Our target is the protein component of ribonuclease P from Thermicanus: MRIHRLKKSKDFSLTLKRGRSIADSSLVIYYKKNEESIPFRVGFSVGKKVGKAVERNYYKRILREMMRKYSLRIKNGYDLVIIARVGVREKGYQEIENSLLKLLKKASLLKGDFMV

Our starting binder is a nanobody: EVQLVESGGGLVQAGGSLGLSCSASGLIVEKNFVGWYRQAPGKQREFVARIFSSGDANYADTVKGRFTISRDNAKNTVYLQMNSLKPEDTAVYYCSSEGTSHKSYWGQGTLVTVSS

Predicted structure:
Amino acid sequence: MRIHRLKKSKDFSLTLKRGRSIADSSLVIYYKKNEESIPFRVGFSVGKKVGKAVERNYYKRILREMMRKYSLRIKNGYDLVIIARVGVREKGYQEIENSLLKLLKKASLLKGDFMV
Amino acid sequence: EVQLVESGGGLVQAGGSLGLSCSASGLIVEKNFVGWYRQAPGKQREFVARIFSSGDANYADTVKGRFTISRDNAKNTVYLQMNSLKPEDTAVYYCSSEGTSHKSYWGQGTLVTVSS
Repeated sequence: MRIHRLKKSKDFSLTLKRGRSIADSSLVIYYKKNEESIPFRVGFSVGKKVGKAVERNYYKRILREMMRKYSLRIKNGYDLVIIARVGVREKGYQEIENSLLKLLKKASLLKGDFMV
Repeated sequence: EVQLVESGGGLVQAGGSLGLSCSASGLIVEKNFVGWYRQAPGKQREFVARIFSSGDANYADTVKGRFTISRDNAKNTVYLQMNSLKPEDTAVYYCSSEGTSHKSYWGQGTLVTVSS
């Protein structure tokens, strides 16, 4: 069990309202510094235009698995919310994973010396 | 043991049509996330289409409107109907069961060549 979820709706909302954001056609990442988030905390959402429940659950699940996969490379001390946008419908798993990594890097959320 | 076997590849003229099949054993296509990918010479494998348990489908932008993914649950088979084929559709086409636990199953691939 390698990731901590944003469990409370208020923490999720605070990250959206007070955090910074970065986006592409597939994803939005909201992030807010929180020194107590060691390890980092992450919440997931899927836009309603992406699809019905089965589709949204698929995208939420793969994003959760990707964040688990990269958990040791992500900076601590942050609350993150990752939102799937309609563009994910046109992309495979690897393309979505590449989008996630690019956005994390651009937001300076990846640990520097461990990045390759 | 999971096995995915693609068939239906071949040589076809630009503007033509071709149907691919993916027969599955060891998993139930209705209960999994099954899709098609393709890899052209010298390029990375790219997403083509995915079908959900609900029957809803997602498509890469490059094939939307020309390709149709479908499923026959009784035969445990997924299909890809490819219409209005272009030389750019030339690739090895792979059937895949997209997993969430770092494990995916892939077929051996079937070659589609679209002549100009």

We number sequentially along each chain, without an antibody scheme. Every structure and every effect on binding here is computed, not measured.

The site is mostly helical. One stretch of the target presents V54, E55, Y58, Y59 and R61, and another runs from R89 through a short loop to Y93. The binder's CDR2 meets mainly the first stretch, using R50, F52 and N58, while F33 in CDR1 and E98 in CDR3 also reach target Y58. Framework residues Y37, F47 and K64 meet the second stretch. All the changes we follow are in the binder, and each mutant is built on the running best and compared with it.

## Mutant 1: N58->H

We begin in CDR2, where N58 hydrogen-bonds to target E55 and Y59 and leans on R89. With histidine, predicted binding is stronger, and this becomes the running best. H58 keeps the bond to target Y59, lies against E55, Y59 and R89, and bonds to the backbone of V50. Binder S54 also gains a hydrogen bond to target E55. The ring probably adds contact surface while remaining polar enough for these neighbours.

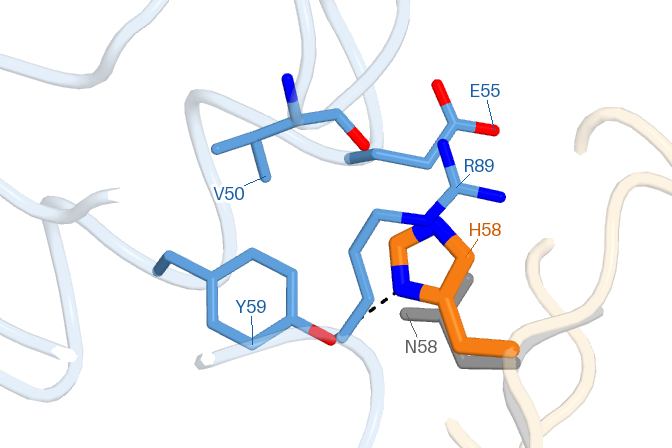
N58->H is shown with the old side chain gray, the new one orange, and target V50, E55, Y59 and R89 blue. In every panel, a dashed line is a polar contact in that particular model; only those that persist from model to model count as bonds in the text.

## Mutant 2: S53->F

In the same loop, S53 only grazes target V54. Predicted affinity decreases sharply with phenylalanine, and the binder can no longer be placed reliably. A hydrophobic ring might seem a good partner for valine, but the loop may have no room for it.

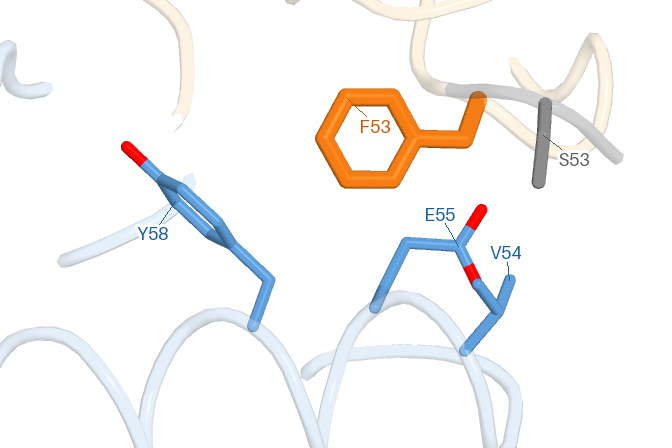
S53->F is shown beside target V54, E55 and Y58.

## Mutant 3: F52->N + G99->Y

F52 in CDR2 lies across target V54, E55, Y58 and Y59, whereas G99 in CDR3 has no consistent partner. The pair is computed to be very unfavorable, leaving no dependable complex to inspect. Losing the central ring is a plausible cause, though we cannot separate that from adding the tyrosine.

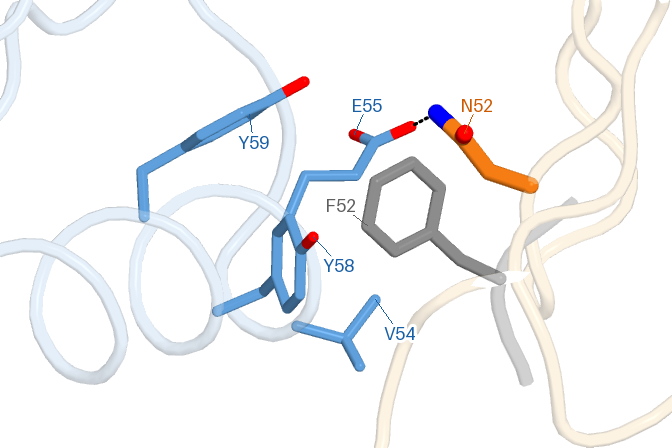
F52->N appears with target V54, E55, Y58 and Y59.

## Mutant 4: T100->E

T100 in CDR3 rests against target R61. With glutamate, predicted binding is much weaker. We might have imagined a salt bridge to the arginine, but the complex is too uncertain to show one, and the contacts do not explain the loss.

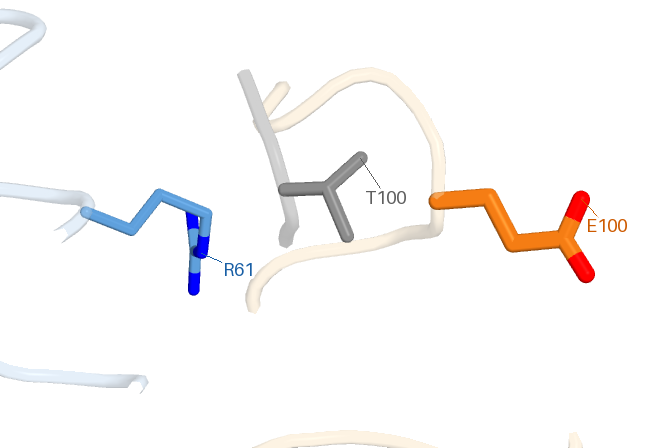
T100->E is overlaid on the earlier pose, next to target R61.

## Mutant 5: F52->R + S53->V

These CDR2 neighbours face the same helix: F52 covers target V54, E55, Y58 and Y59, and S53 brushes V54. Changing both brings a large decrease in predicted affinity, with no settled binding position. Arginine may be a poor substitute for a flat nonpolar ring, or the branched valine may strain the loop.

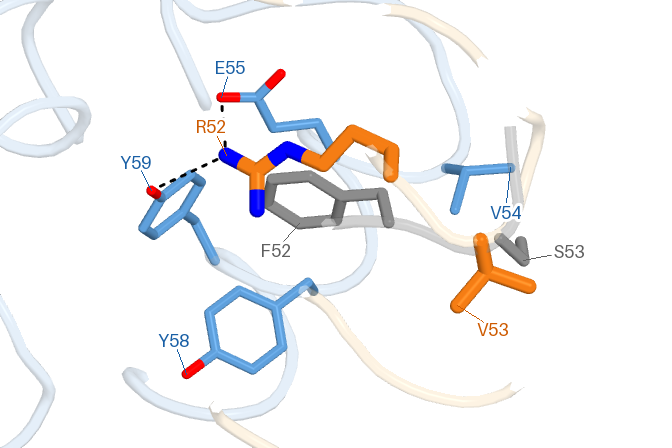
F52->R + S53->V is shown against target V54, E55, Y58 and Y59.

## Mutant 6: R50->V + D56->E

Still in CDR2, R50 lies along target Y58 and hydrogen-bonds to Y58, Y59 and the backbone of K91. Binder D56 sits near target E55, acid beside acid. Predicted binding is far weaker, and the arrangement of the chains becomes uncertain. Valine cannot replace arginine's hydrogen bonds, and glutamate keeps the like charge, so both could contribute.

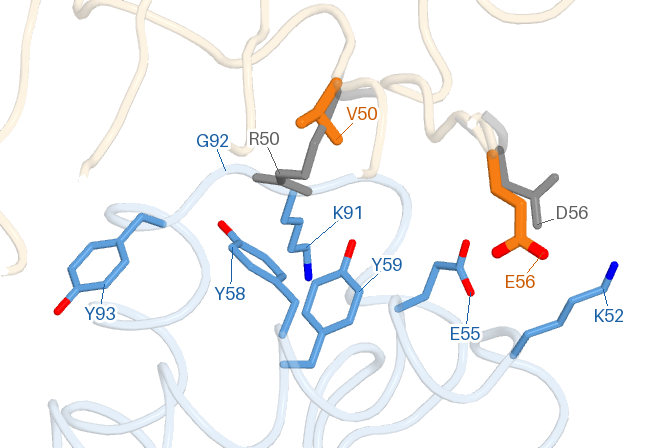
R50->V + D56->E is overlaid on the earlier pose, near target E55, Y58, Y59 and K91.

## Mutant 7: R50->K + S53->D

Binder R50 links the target's Y58 and Y59 to its K91 backbone, while binder S53 skims target V54. This combination is computed to be strongly unfavorable, and no trustworthy complex emerges. Lysine keeps the charge but lacks arginine's flat array of hydrogen-bond donors. That may matter, although the new aspartate could also be responsible.

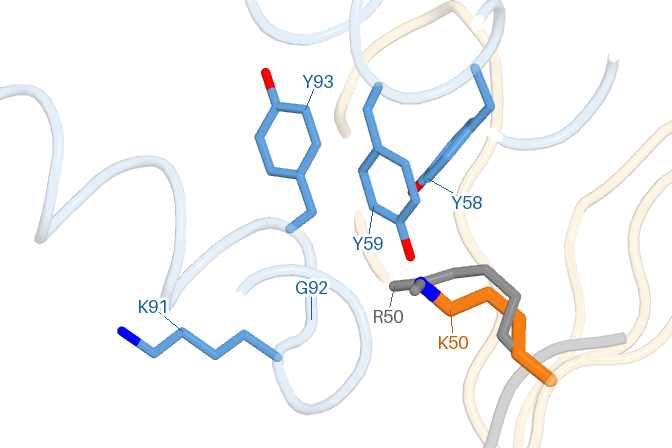
R50->K is shown among target Y58, Y59, K91, G92 and Y93.

## Mutant 8: G99->V

Back in CDR3, G99 makes no lasting contact with the target. Predicted affinity is essentially unchanged with valine, so we keep glycine. The new side chain finds no regular partner either, suggesting that it is tolerated but adds nothing.

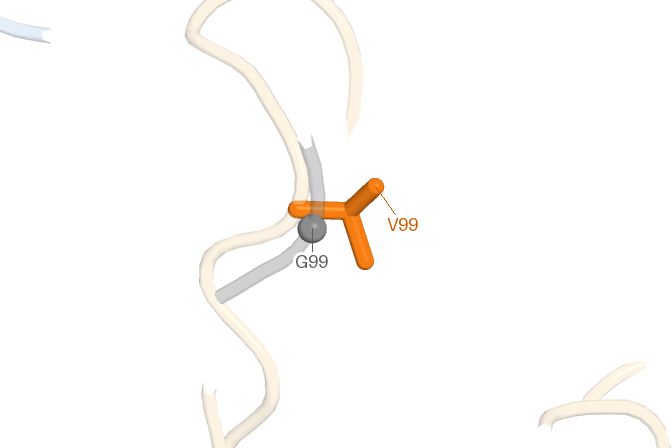
G99->V is shown with no target residue near enough to draw.

## Mutant 9: H58->W

H58 in CDR2 nestles against target E55, Y59 and R89, bonding to Y59 and the V50 backbone. Tryptophan makes predicted binding much weaker, and the binder's placement is unresolved. The double ring is probably too large, or presents its nitrogen in an unsuitable direction.

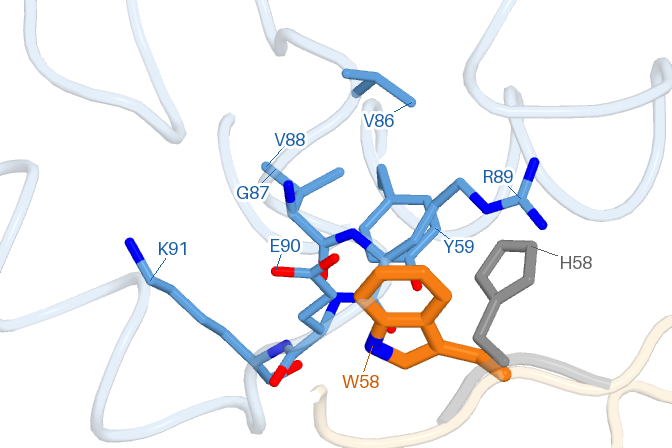
H58->W is overlaid on the earlier pose, with target Y59 and V86 through K91.

## Mutant 10: D56->S + E98->I

D56 in CDR2 is close to the like-charged target E55, and E98 in CDR3 hydrogen-bonds to target Y58. Predicted affinity increases, and both changes enter the running best. S56 now hydrogen-bonds to target E55, while I98 lies against target Y93. Replacing repulsion with a hydrogen bond makes chemical sense, as does setting a nonpolar side chain beside an aromatic ring, but we cannot divide the credit.

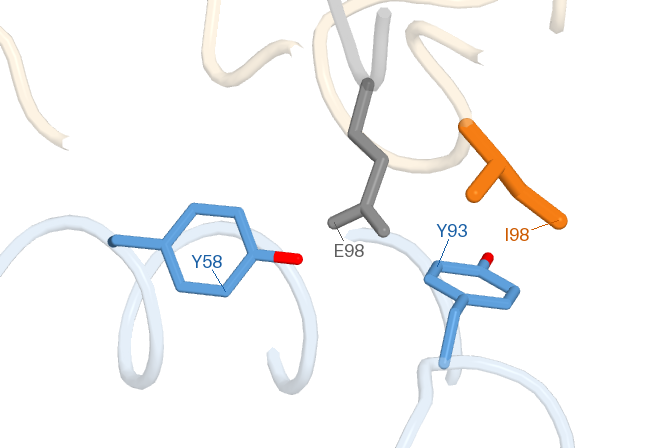
E98->I appears with target Y58 and Y93.

## Mutant 11: H58->N

Binder H58 currently touches target E55, Y59 and R89 and bonds to Y59. Restoring the original asparagine is computed to be very unfavorable, and the complex loses its definition. This agrees with our first mutant: histidine seems to supply a fit that the smaller amide cannot.

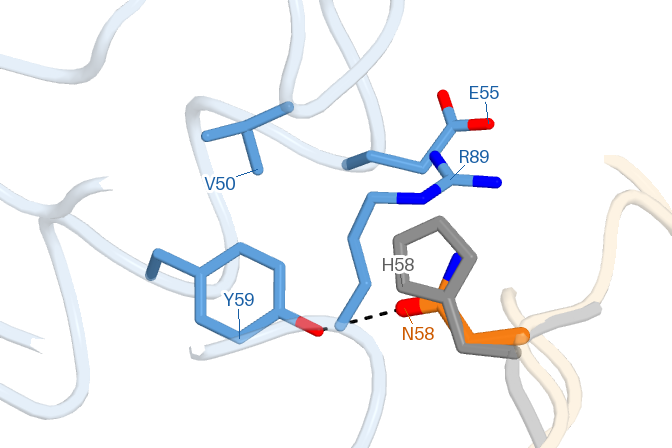
H58->N is shown with target V50, E55, Y59 and R89.

## Mutant 12: F52->Y

Here we add a hydroxyl to the CDR2 ring that covers target V54, E55, Y58 and Y59. Predicted binding is far weaker. The binder shifts, with Y52 touching target E55 and hydrogen-bonding to Y59. New contacts appear, including bonds from binder R50 to the target's R89 backbone and from binder H58 to target E90. However, binder F47 leaves target K91 and G92, and R50 no longer lies along target Y58. Accommodating the hydroxyl apparently costs packing across the interface.

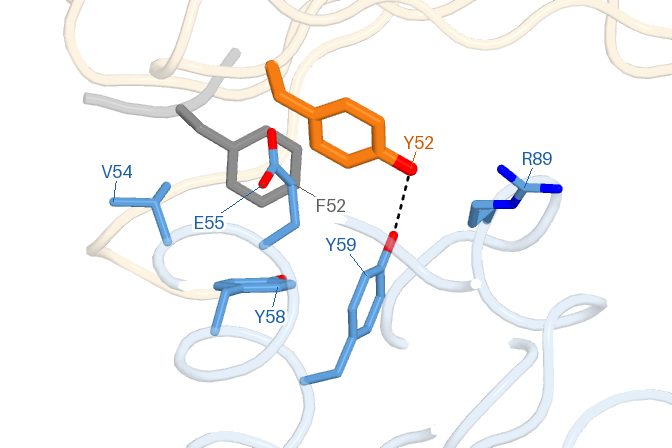
F52->Y is shown beside target V54, E55, Y58, Y59 and R89.

## Mutant 13: S54->A + G99->E

At this stage, S54 in CDR2 has only glancing contact with target V54 and E55, as G99 in CDR3 does with target I62 and Y93. Predicted affinity decreases steeply, without a reliable structure to interpret. Alanine removes a hydroxyl near target E55, and glutamate brings charge toward largely nonpolar side chains. Either could be costly.

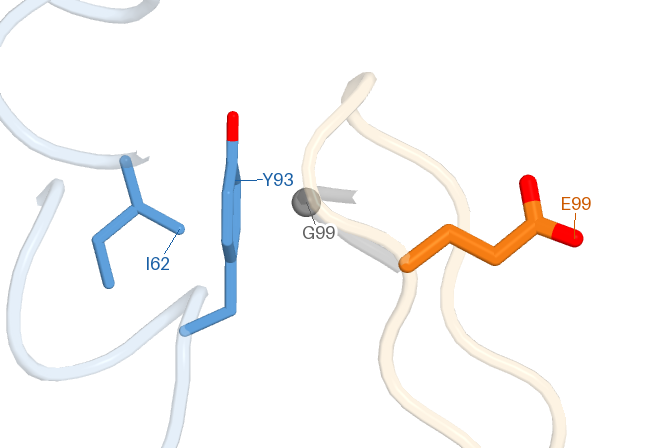
G99->E appears near target I62 and Y93.

## Mutant 14: S53->H

We return to S53 in CDR2, just within reach of target V54. Histidine here is computed to be highly unfavorable, and the binder finds no clear position. Together with the phenylalanine result, this suggests that the loop needs a small residue here, even though it contributes little direct contact.

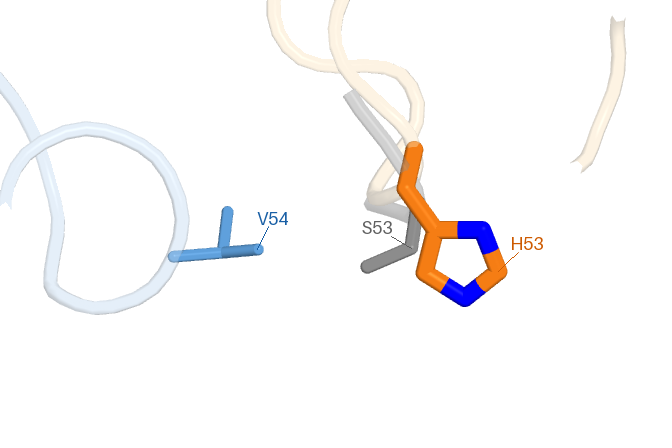
S53->H is shown next to target V54.

## Mutant 15: F33->V

Now we move to CDR1, where F33 sits against target Y58. With valine, predicted binding is much stronger, and we carry the change forward. V33 still touches target Y58, and the backbone of CDR3 gains hydrogen bonds, from I98 to target Y58 and from G99 to target R61. Binder F52 gives up its contact with target V54. The smaller side chain probably lets CDR3 settle closer to the helix.

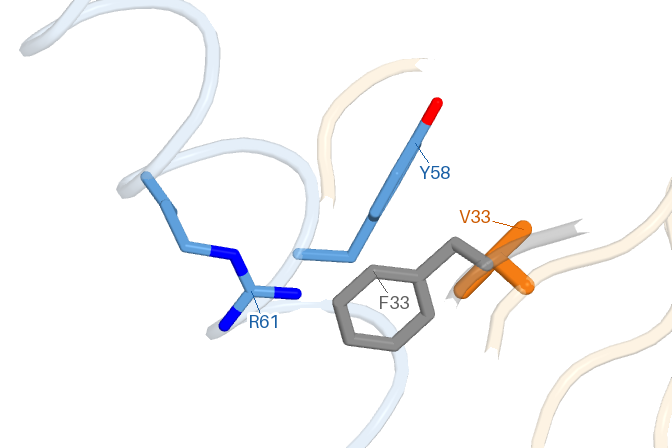
F33->V is shown with target Y58 and R61.

## Mutant 16: G99->L

G99 in CDR3 now bonds through its backbone to target R61. Leucine leaves predicted affinity about the same, and the running best keeps glycine. L99 loses that bond and merely brushes target R61 and I62. Meanwhile, binder T100 reaches target E65, and the backbone of binder S101 bonds to target Y93. The gains and the loss may roughly cancel.

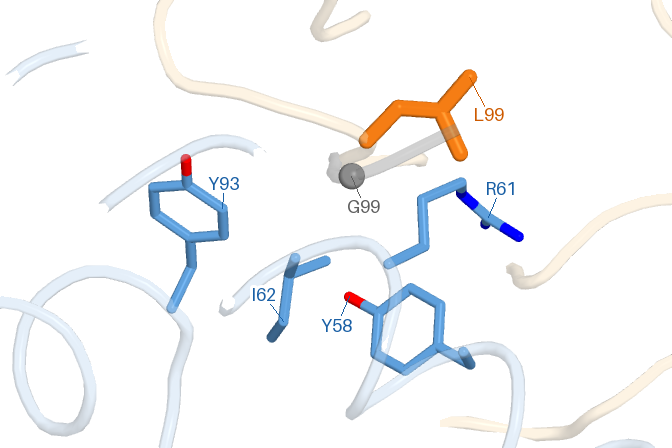
G99->L appears among target Y58, R61, I62 and Y93.

## Mutant 17: S54->M + I98->V

S54 in CDR2 touches target V54 and hydrogen-bonds to E55. I98 in CDR3 rests on target Y93, with its backbone bonded to target Y58. Predicted binding is weaker for this pair. M54 still touches target V54, as binder F52 does again, but the bond to E55 is gone. V98 keeps isoleucine's contacts. The missing hydroxyl is a likely explanation, though the shorter valine may contribute.

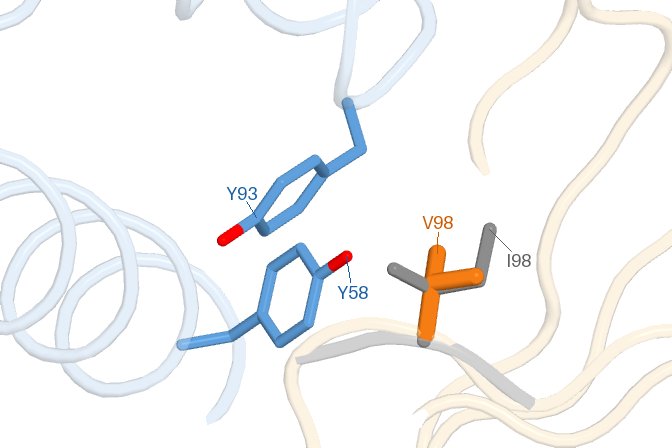
I98->V is shown beside target Y58 and Y93.

## Mutant 18: F52->Y + I98->T

Binder F52 lies over target E55, Y58 and Y59, while binder I98 meets target Y93 with its side chain and Y58 with its backbone. Predicted affinity decreases greatly, and the complex is too uncertain to read. Tyrosine alone is already computed to be unfavorable in an earlier background, and threonine may add a cost by offering target Y93 less nonpolar surface.

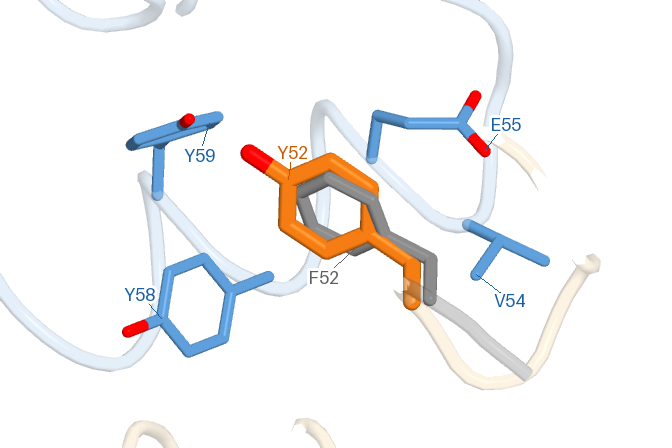
F52->Y is overlaid on the earlier pose, with target V54, E55, Y58 and Y59.

## The overall best

Our best design is mutant 15, which carries F33->V + D56->S + N58->H + E98->I. Its predicted binding is much stronger than that of the starting nanobody, and its interface is modelled with confidence.

Here is its sequence: EVQLVESGGGLVQAGGSLGLSCSASGLIVEKNVVGWYRQAPGKQREFVARIFSSGSAHYADTVKGRFTISRDNAKNTVYLQMNSLKPEDTAVYYCSSIGTSHKSYWGQGTLVTVSS

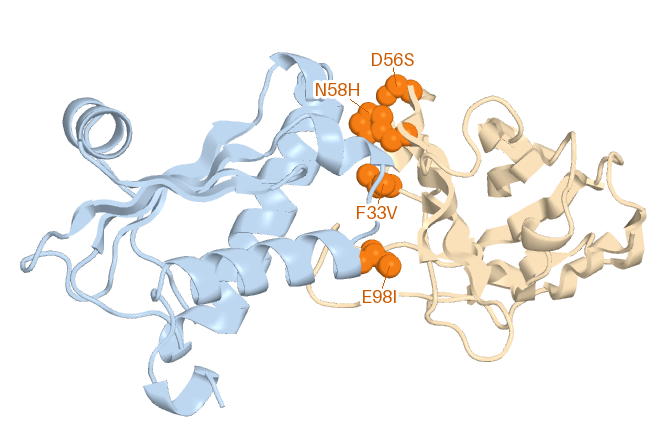
The whole final complex has the target in pale blue and the binder in pale orange, with side chains that differ from the start as orange spheres.

So what does this target want? The predictions favor a closely fitted CDR2 around target E55, Y58 and Y59. That means phenylalanine at binder position 52, histidine at 58 for packing and hydrogen bonds together, and probably arginine at 50 to bridge to the target's K91 backbone. Serines at binder positions 54 and 56 offer target E55 small, neutral hydrogen-bond donors, and isoleucine at 98 gives target Y93 a nonpolar partner. Remember that our evidence at 50, 54, 56 and 98 comes only from paired changes.

At binder position 33, the predictions favor compact valine over phenylalanine, apparently because it lets the CDR3 backbone reach target Y58 and R61. Position 99 accepts valine or leucine without predicted benefit. Framework Y37, F47 and K64 hold the target stretch from E90 to Y93, although no mutant tests them.

Finally, the predictions argue against rings at binder position 53, tryptophan or asparagine at 58, glutamate at 100, and even an added hydroxyl on F52. More tentatively, they favor keeping acidic side chains away from target E55.